# Fitting a nanobody to the histidine utilization repressor

This site on the histidine utilization repressor poses a problem of mixed chemistry. Its strands present valine, leucine and phenylalanine side chains, while the neighboring loops carry acidic and other polar groups. A binder has to cover the nonpolar surface without stranding charges away from water or a partner.

The target sequence, which may be one domain of the protein, is: MWTVTSVAIDESDVASLYRARGHESAPAYQRVKNLIAEQIVSGRWPEGDQLPSENQLVNSLGLSRMTVNRALRELSADGLVVRLMGVGTFVAERKVSSALFEVRNIADEVTHRGHRHRSEVDFLRAEPAEAIIAHQLGVPEGSPVFHSRVVHFEDDLAIQVEDRHVSPEIAPEYLDQDFTAQTPNNYLMSVAPLGRGEHVVESVLATADECRLLGIGEAEPCLLIHRRTWSEGRLVSTARLVHPGSRYRLEGTFETQ

The starting nanobody is: QVQLVESGGGLVQAGDSLRLSCAASGRLYSLLMMGWFRQAPGKERERVASIIARSGSTDYADSVKGRFTISRDNAKRTLYLQMNTLKPEDTAVYYCAAFTFRETAYWGQGTQVTVSS

Predicted starting complex, target first:
Amino acid sequence: MWTVTSVAIDESDVASLYRARGHESAPAYQRVKNLIAEQIVSGRWPEGDQLPSENQLVNSLGLSRMTVNRALRELSADGLVVRLMGVGTFVAERKVSSALFEVRNIADEVTHRGHRHRSEVDFLRAEPAEAIIAHQLGVPEGSPVFHSRVVHFEDDLAIQVEDRHVSPEIAPEYLDQDFTAQTPNNYLMSVAPLGRGEHVVESVLATADECRLLGIGEAEPCLLIHRRTWSEGRLVSTARLVHPGSRYRLEGTFETQ
Amino acid sequence: QVQLVESGGGLVQAGDSLRLSCAASGRLYSLLMMGWFRQAPGKERERVASIIARSGSTDYADSVKGRFTISRDNAKRTLYLQMNTLKPEDTAVYYCAAFTFRETAYWGQGTQVTVSS
Repeated sequence: MWTVTSVAIDESDVASLYRARGHESAPAYQRVKNLIAEQIVSGRWPEGDQLPSENQLVNSLGLSRMTVNRALRELSADGLVVRLMGVGTFVAERKVSSALFEVRNIADEVTHRGHRHRSEVDFLRAEPAEAIIAHQLGVPEGSPVFHSRVVHFEDDLAIQVEDRHVSPEIAPEYLDQDFTAQTPNNYLMSVAPLGRGEHVVESVLATADECRLLGIGEAEPCLLIHRRTWSEGRLVSTARLVHPGSRYRLEGTFETQ
Repeated sequence: QVQLVESGGGLVQAGDSLRLSCAASGRLYSLLMMGWFRQAPGKERERVASIIARSGSTDYADSVKGRFTISRDNAKRTLYLQMNTLKPEDTAVYYCAAFTFRETAYWGQGTQVTVSS
């Protein structure tokens, strides 16, 4: 039998927050929306917490049912709360953009979580394209390509090895960049804006070199993202992105139509 | 495939106790809440008790407060409803339900509880 400490959002706390915003010129429903959104976005009200009922909010805020209902409907439409018919209204699951359908900069992901990003460059060079890389970049085998391998850290813990091949035609100055000062993704977006991206996600064991770079054992399950990017219909890069499964996950929320 | 299977229902006398169980199988992604619901003949289904997956916070219908206790055993993947001091008004089919953050609900088949005076 579990003993559980109950923490619920109290309508008197909501009323106090609402009164603190009484100087705002916005309509009442917008002020209710804003106070709730602020608490959710800041993390003061974590996912799954139950809000006071419509009736409790009506009574405690001294507002019409139409005003309260509009605020809750709009919060639900914005994905900040979930309304379960006959049960109540709850703080929504934390909305995270799906990494599968977006090309995101790993440094931005880390700093968005409130953590410190840094990177280390294993190498950055030109080389002739092997058959597989040539196929992935749509160039003849043996064509010159740029090749970088960068390790990304979150609070000094390695979270990704980025092994990337880049078109010299699209990014001729790639080798001149300092990838400890910015990510390859950030640089490439600045010279070749994203038009199309392709992700293939796989479960893998990392290579020996990747295990060394990540500081993981050979049996650690890893999340692999194969990424190709295009700009204006032209292939820009192909990347092998390897993440220790204990240190990284893909998350996303989507709605079905 | 997620399945919820209730057990523990039956015929009892007023003042008796029963313990309902709900065994969950399959993967429940993004679980928000589990609960017990009941439906008496000719009535709408009503919430009896619920528990928030993340916090363990519980909530009860006024008609059962102090008499019923919801609990769960995560290791056994089982939800319980301890029903004490049963009344004829508690007679209903009792359903186990699980709700996700994606607004998906899973329901069991129900178990009959009948309380005779």

Residues are numbered sequentially along each chain, not by an antibody scheme. Structures and binding changes alike are computed, not measured, and reflect how a prediction rates each variant's interface.

At the start, the binder's Leu32, Met33, Phe37, Ile52, Phe99 and Glu103 cover a target patch formed by Val82, Leu84, Val87 and Phe90. Binder Arg54, Phe101 and Ser30 reach the loops bearing target Glu47 and Glu93. Each variant is built on the running best, and its mutations are carried forward only if it improves on that design.

## Around the target's Glu47

Introducing F101R into the binder lowers its predicted affinity. The CDR3 phenylalanine lies against target Glu47, Gly48, Ala92 and Glu93, whereas the arginine variant cannot be placed reliably. Two nearby glutamates might seem to invite a positive charge, but this spot apparently prefers a broad, flat ring.

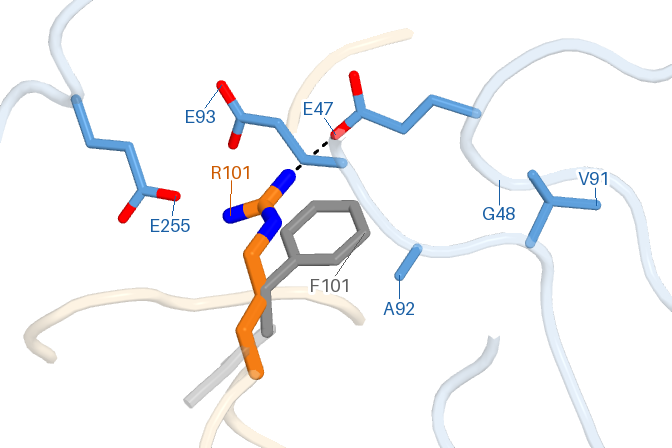
F101R near target Glu47, Gly48, Ala92 and Glu93, with the old side chain gray, the new one orange and target residues blue. These views use one predicted model apiece and draw its polar contacts as dashes; the discussion ignores those that don't recur across predictions.

In terms of modelled binding, R54F+S57G is a step backward from the running best. In CDR2, Arg54 forms a salt bridge with target Glu47, and Ser57 grazes the target's N-terminal segment. The variant has no dependable pose. Phenylalanine cannot replace the ion pair and glycine may loosen the loop, so either could be responsible.

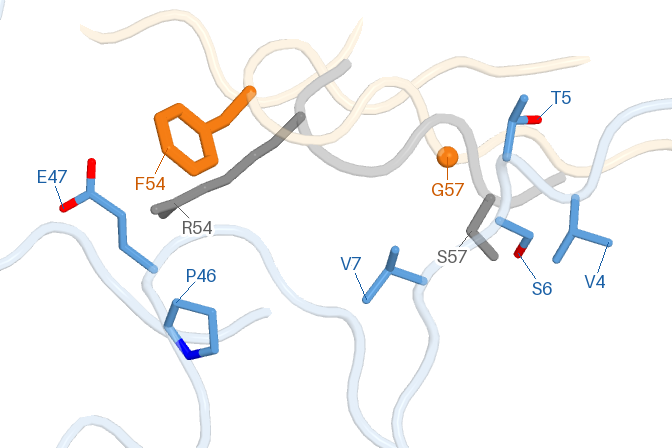
R54F+S57G beside target Val4, Ser6, Val7 and Glu47.

## The nonpolar face around Phe90

I52T+E103A is predicted to be a better binder and becomes the running best. Thr52 keeps the isoleucine's contact with target Phe90, while Ala103 gives up the glutamate's packing against Val82 and only brushes Leu84. The binder shifts: its Arg47 now rests on target Val87, and its Ser55 and Asp59 gain hydrogen bonds to target Ser6 and Gln50, respectively. Removing a charge from a nonpolar surface may help, though neither mutation is tested alone.

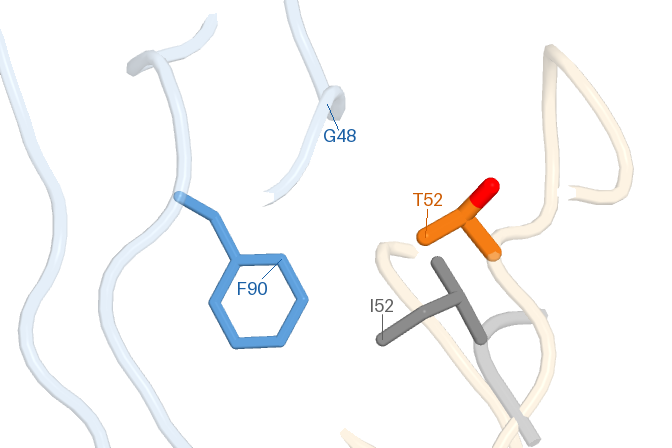
I52T next to target Gly48 and Phe90.

The computed outcome for L32Y+D59V, against the running best, is a large loss. Leu32 in CDR1 fits against target Gly48 and Phe90, and Asp59 in CDR2 hydrogen-bonds to target Gln50. Tyrosine may be too bulky for the first role, and valine cannot fill the second. No convincing complex emerges to distinguish these explanations.

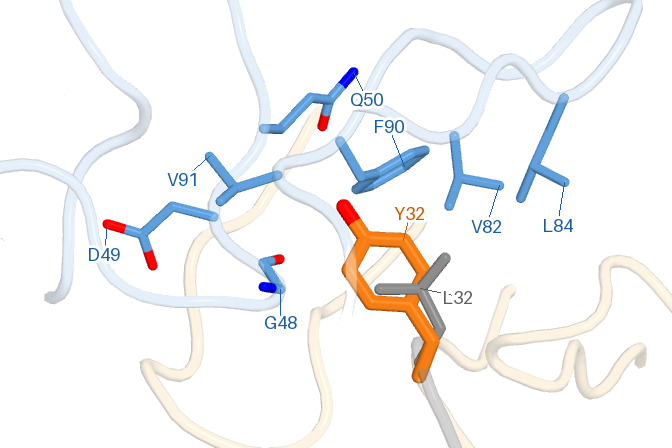
L32Y, laid onto the earlier design's pose, among target Gly48, Val82, Leu84 and Phe90.

## Charges near Glu93

R102E seems to enhance modelled affinity and is carried forward. The CDR3 arginine only skims target Glu251 and Thr253, and its replacement sits near Glu93, a normally unfavorable meeting of like charges. However, binder Arg54 now forms a second salt bridge, with Glu93. The benefit may therefore be indirect, with removal of one arginine letting the other engage the acidic rim.

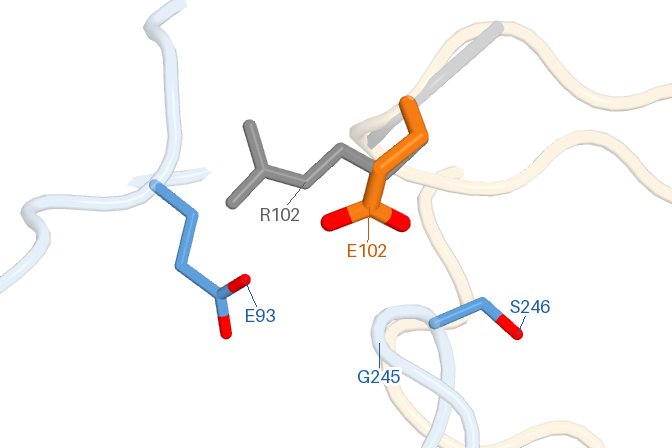
R102E near target Glu93, Gly245 and Ser246, with the old binder laid onto the new pose.

Introducing Y29F+R54L sharply lowers predicted affinity and leaves the binding position uncertain. Tyr29 in CDR1 makes only glancing contact with target Ser246 and Arg249, whereas Arg54 pairs with both Glu47 and Glu93. Losing those ion pairs is the likelier cause, although the missing tyrosine hydroxyl could contribute.

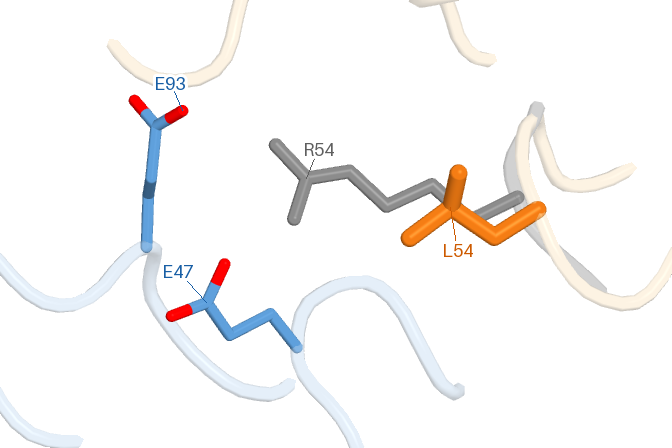
R54L, laid onto the earlier design's pose, near target Glu47 and Glu93.

## CDR2 and its CDR1 neighbors

S50Y is a long step backward in computed binding. The binder's small Ser50 hardly reaches the target's Gln50, while tyrosine hydrogen-bonds to it and packs against it, Val87 and Phe90. Yet the pose moves, and although binder Leu32 gains target Leu84, Met33 loses Leu84, Val87 and Phe90. The ring seems to win its contacts by disturbing a better overall fit.

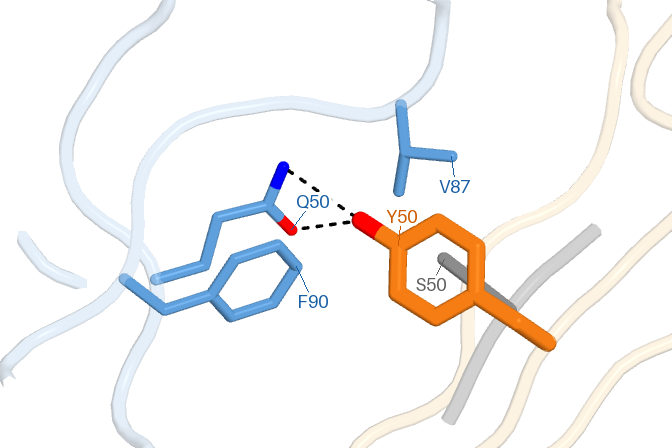
S50Y against target Gln50, Val87 and Phe90.

G56S is expected to be a much worse binder, with no trustworthy pose. Gly56 lies at the edge of contact with target Thr5 and Ser6. Even a small side chain may crowd that segment, or CDR2 may need a backbone shape that glycine adopts most easily.

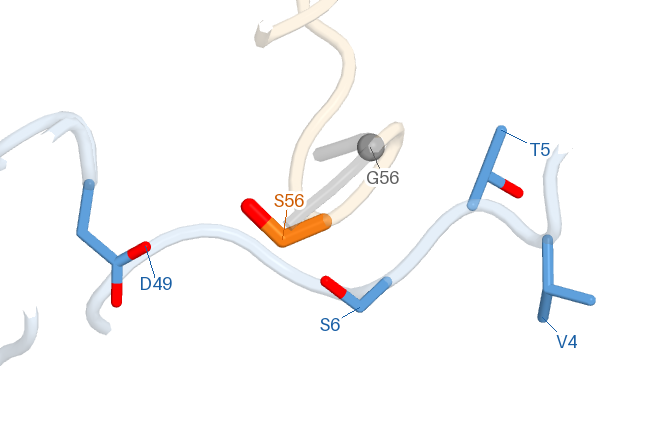
G56S, laid onto the earlier design's pose, beside target Val4, Thr5 and Ser6.

The predicted outcome for R54P is a loss. Proline gives up both salt bridges and merely grazes target Glu47 and Gly48. Binder Arg47 also leaves target Val87, while Leu32 gains Leu84. This single mutation supports a role for the positive charge, though proline also constrains the backbone.

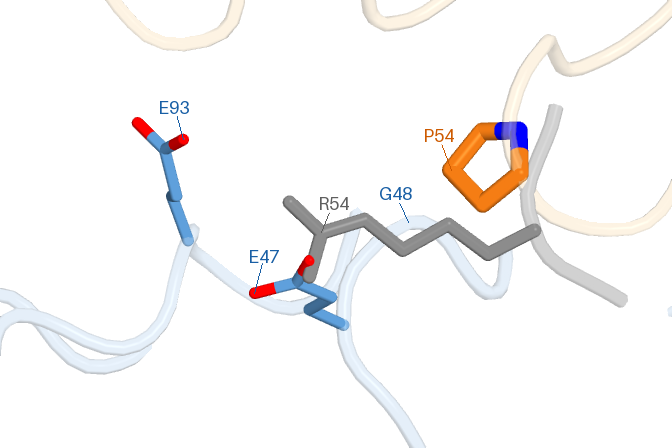
R54P near target Glu47, Gly48 and Glu93.

S30Q+D59Y seems to leave modelled affinity intact, so the running best stays. Gln30 hydrogen-bonds to target Glu93, which serine scarcely reaches, while Tyr59 abandons the aspartate's bond to Gln50. In the shifted pose, binder Arg47 takes over bonding to Gln50, Ser57 bonds to the target's Ala8 backbone and Leu32 reaches Leu84, but Met33 and Thr52 lose packing. The exchanges appear to cancel, suggesting that Asp59 is replaceable.

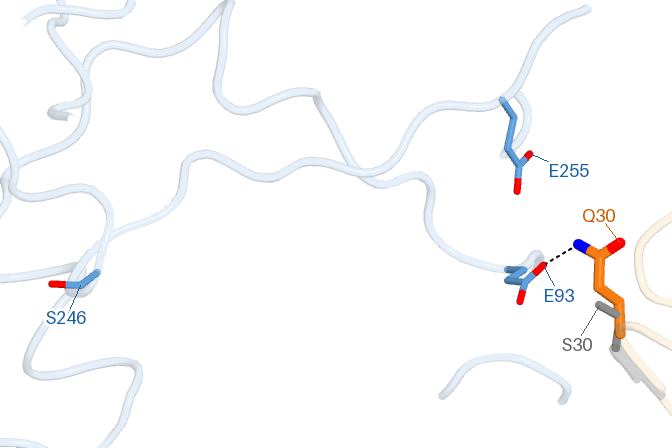
S30Q near target Glu93, Ser246 and Glu255.

Introducing M33V+S57H raises predicted affinity, giving a new running best. Met33 spans target Leu84, Val87 and Phe90, whereas the shorter valine touches only Phe90. His57 trades the serine's hydrogen bonds with target Ser6 for packing against Ala8 and Gln50, and the pose shifts. A compact side chain and a new ring may seat the binder better, but the credit cannot be divided.

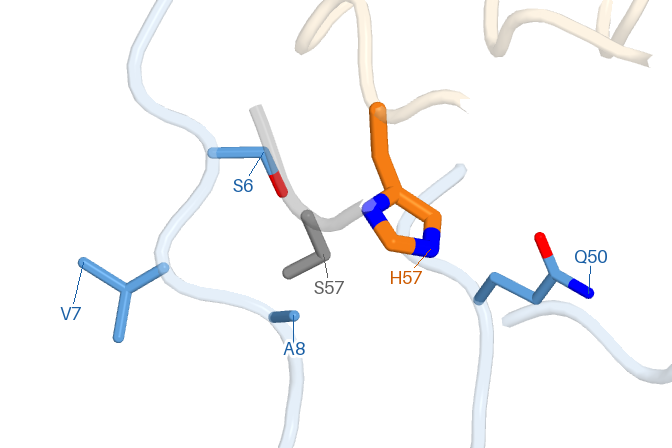
S57H among target Ser6, Val7, Ala8 and Gln50.

## CDR3 and the surrounding loops

In terms of computed binding, L28I+F99M is a step backward. Position 28 in CDR1 has no persistent target contact with either side chain. Met99 in CDR3 still meets target Leu84 and Val87, as phenylalanine does, but binder Phe101 loses Glu47. A rigid ring may support CDR3 better than a flexible chain, although an indirect effect from position 28 remains possible.

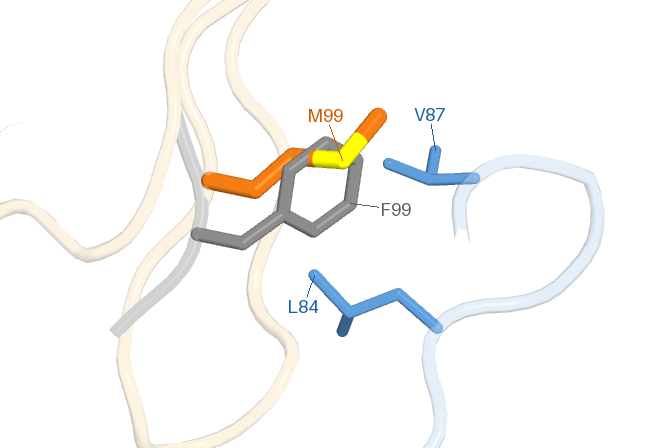
F99M against target Leu84 and Val87.

V33Q+H57S is predicted to be a far weaker binder and finds no reliable placement. It puts a polar amide where valine meets target Phe90 and removes the ring that lies against Ala8 and Gln50. Earlier designs tolerate Ser57, which casts suspicion on the glutamine without isolating it.

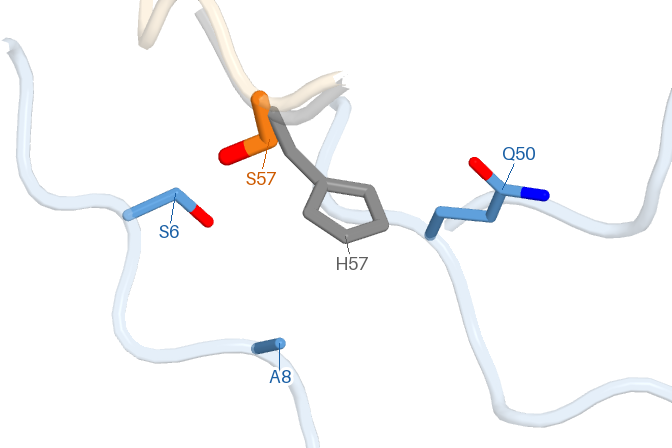
H57S, laid onto the earlier design's pose, near target Ser6, Ala8 and Gln50.

The modelled outcome for E102A is a wash, and Glu102 is retained. Alanine removes the like charge near target Glu93 and makes no lasting contact of its own. This suggests that the earlier gain comes from removing arginine, with little need for glutamate itself.

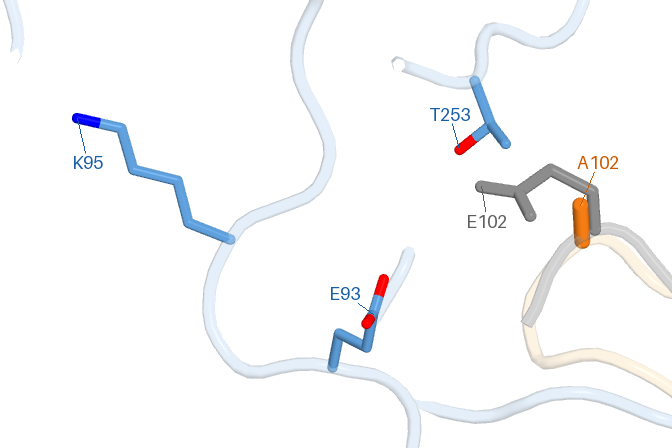
E102A near target Glu93, Lys95 and Thr253.

L28M+F99A seems to diminish computed affinity. Position 28 again stays clear of the target, while Ala99 keeps target Leu84 but loses Val87. Both replacements of Phe99 are consistent with a preference for the large ring, though each comes with a mutation at position 28.

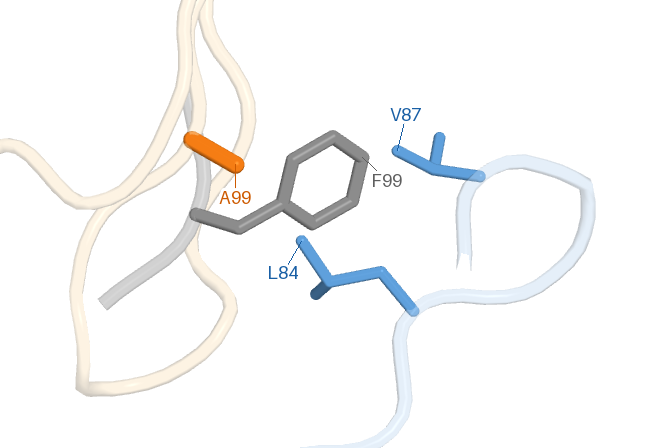
F99A beside target Leu84 and Val87.

Introducing G56L+F101R greatly lowers predicted affinity, and the complex has no well-defined arrangement. Leucine adds bulk where Gly56 just reaches target Val4, and arginine replaces the ring spanning Glu47, Gly48, Ala92 and Glu93. Single mutations at both positions are unfavorable in earlier designs, so both probably contribute.

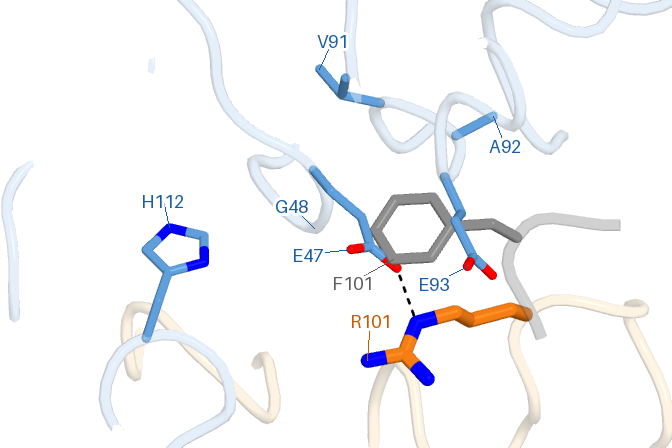
F101R near target Glu47, Gly48, Ala92 and Glu93.

In modelled binding, L31Y+R54Q falls behind the running best. Neither side chain at CDR1 position 31 engages the target consistently. Gln54 packs against target Glu47 and hydrogen-bonds to it, but both salt bridges disappear, the pose shifts, and binder Ser55 loses its hydrogen bond to target Asp49. A neutral donor appears to be an incomplete substitute for arginine, though Tyr31 may also play a part.

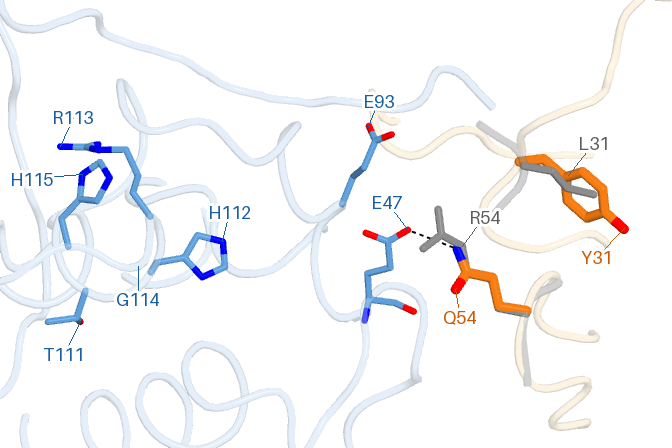
R54Q+L31Y with target Glu47, Glu93 and the stretch from Thr111 to His115.

## The assembled interface

The best design overall carries M33V+I52T+S57H+R102E+E103A. It is predicted to bind far better than the starting nanobody, and its modelled interface is well defined.

Its sequence is: QVQLVESGGGLVQAGDSLRLSCAASGRLYSLLVMGWFRQAPGKERERVASITARSGHTDYADSVKGRFTISRDNAKRTLYLQMNTLKPEDTAVYYCAAFTFEATAYWGQGTQVTVSS

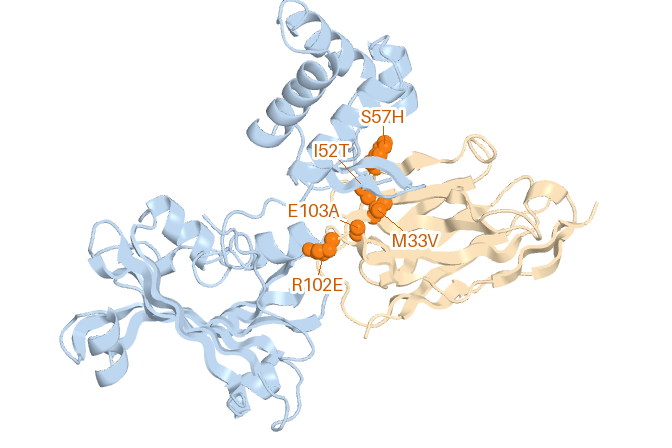
The final complex, with the target pale blue, the binder pale orange and the side chains that differ from the start as orange spheres.

The predictions favor a closely fitted cover for the target's nonpolar strands. Target Phe90 takes the modest side chains of binder Leu32, Val33 and Thr52, with Leu32 also reaching Gly48 and Val82. Binder Phe99 covers target Leu84 and Val87, and framework Phe37 and Arg47 add packing on Val87.

At the acidic rim, they favor an arginine at binder position 54 to pair with target Glu47 and Glu93, and an aromatic ring at 101 to lie across those loops. Along the polar edge, binder His57 packs against target Ala8 and Gln50, while Ser55 hydrogen-bonds to Asp49 and the apparently replaceable Asp59 to Gln50.

On the binder, the predictions argue against arginine at 101 or 102, a bulky ring at 50, and replacing Gly56 or Arg54. Paired mutations more tentatively disfavor tyrosine at 32, a polar amide at 33, glutamate at 103 and loss of the ring at 99. Throughout, a new contact is worth having only if the rest of the interface can accommodate it.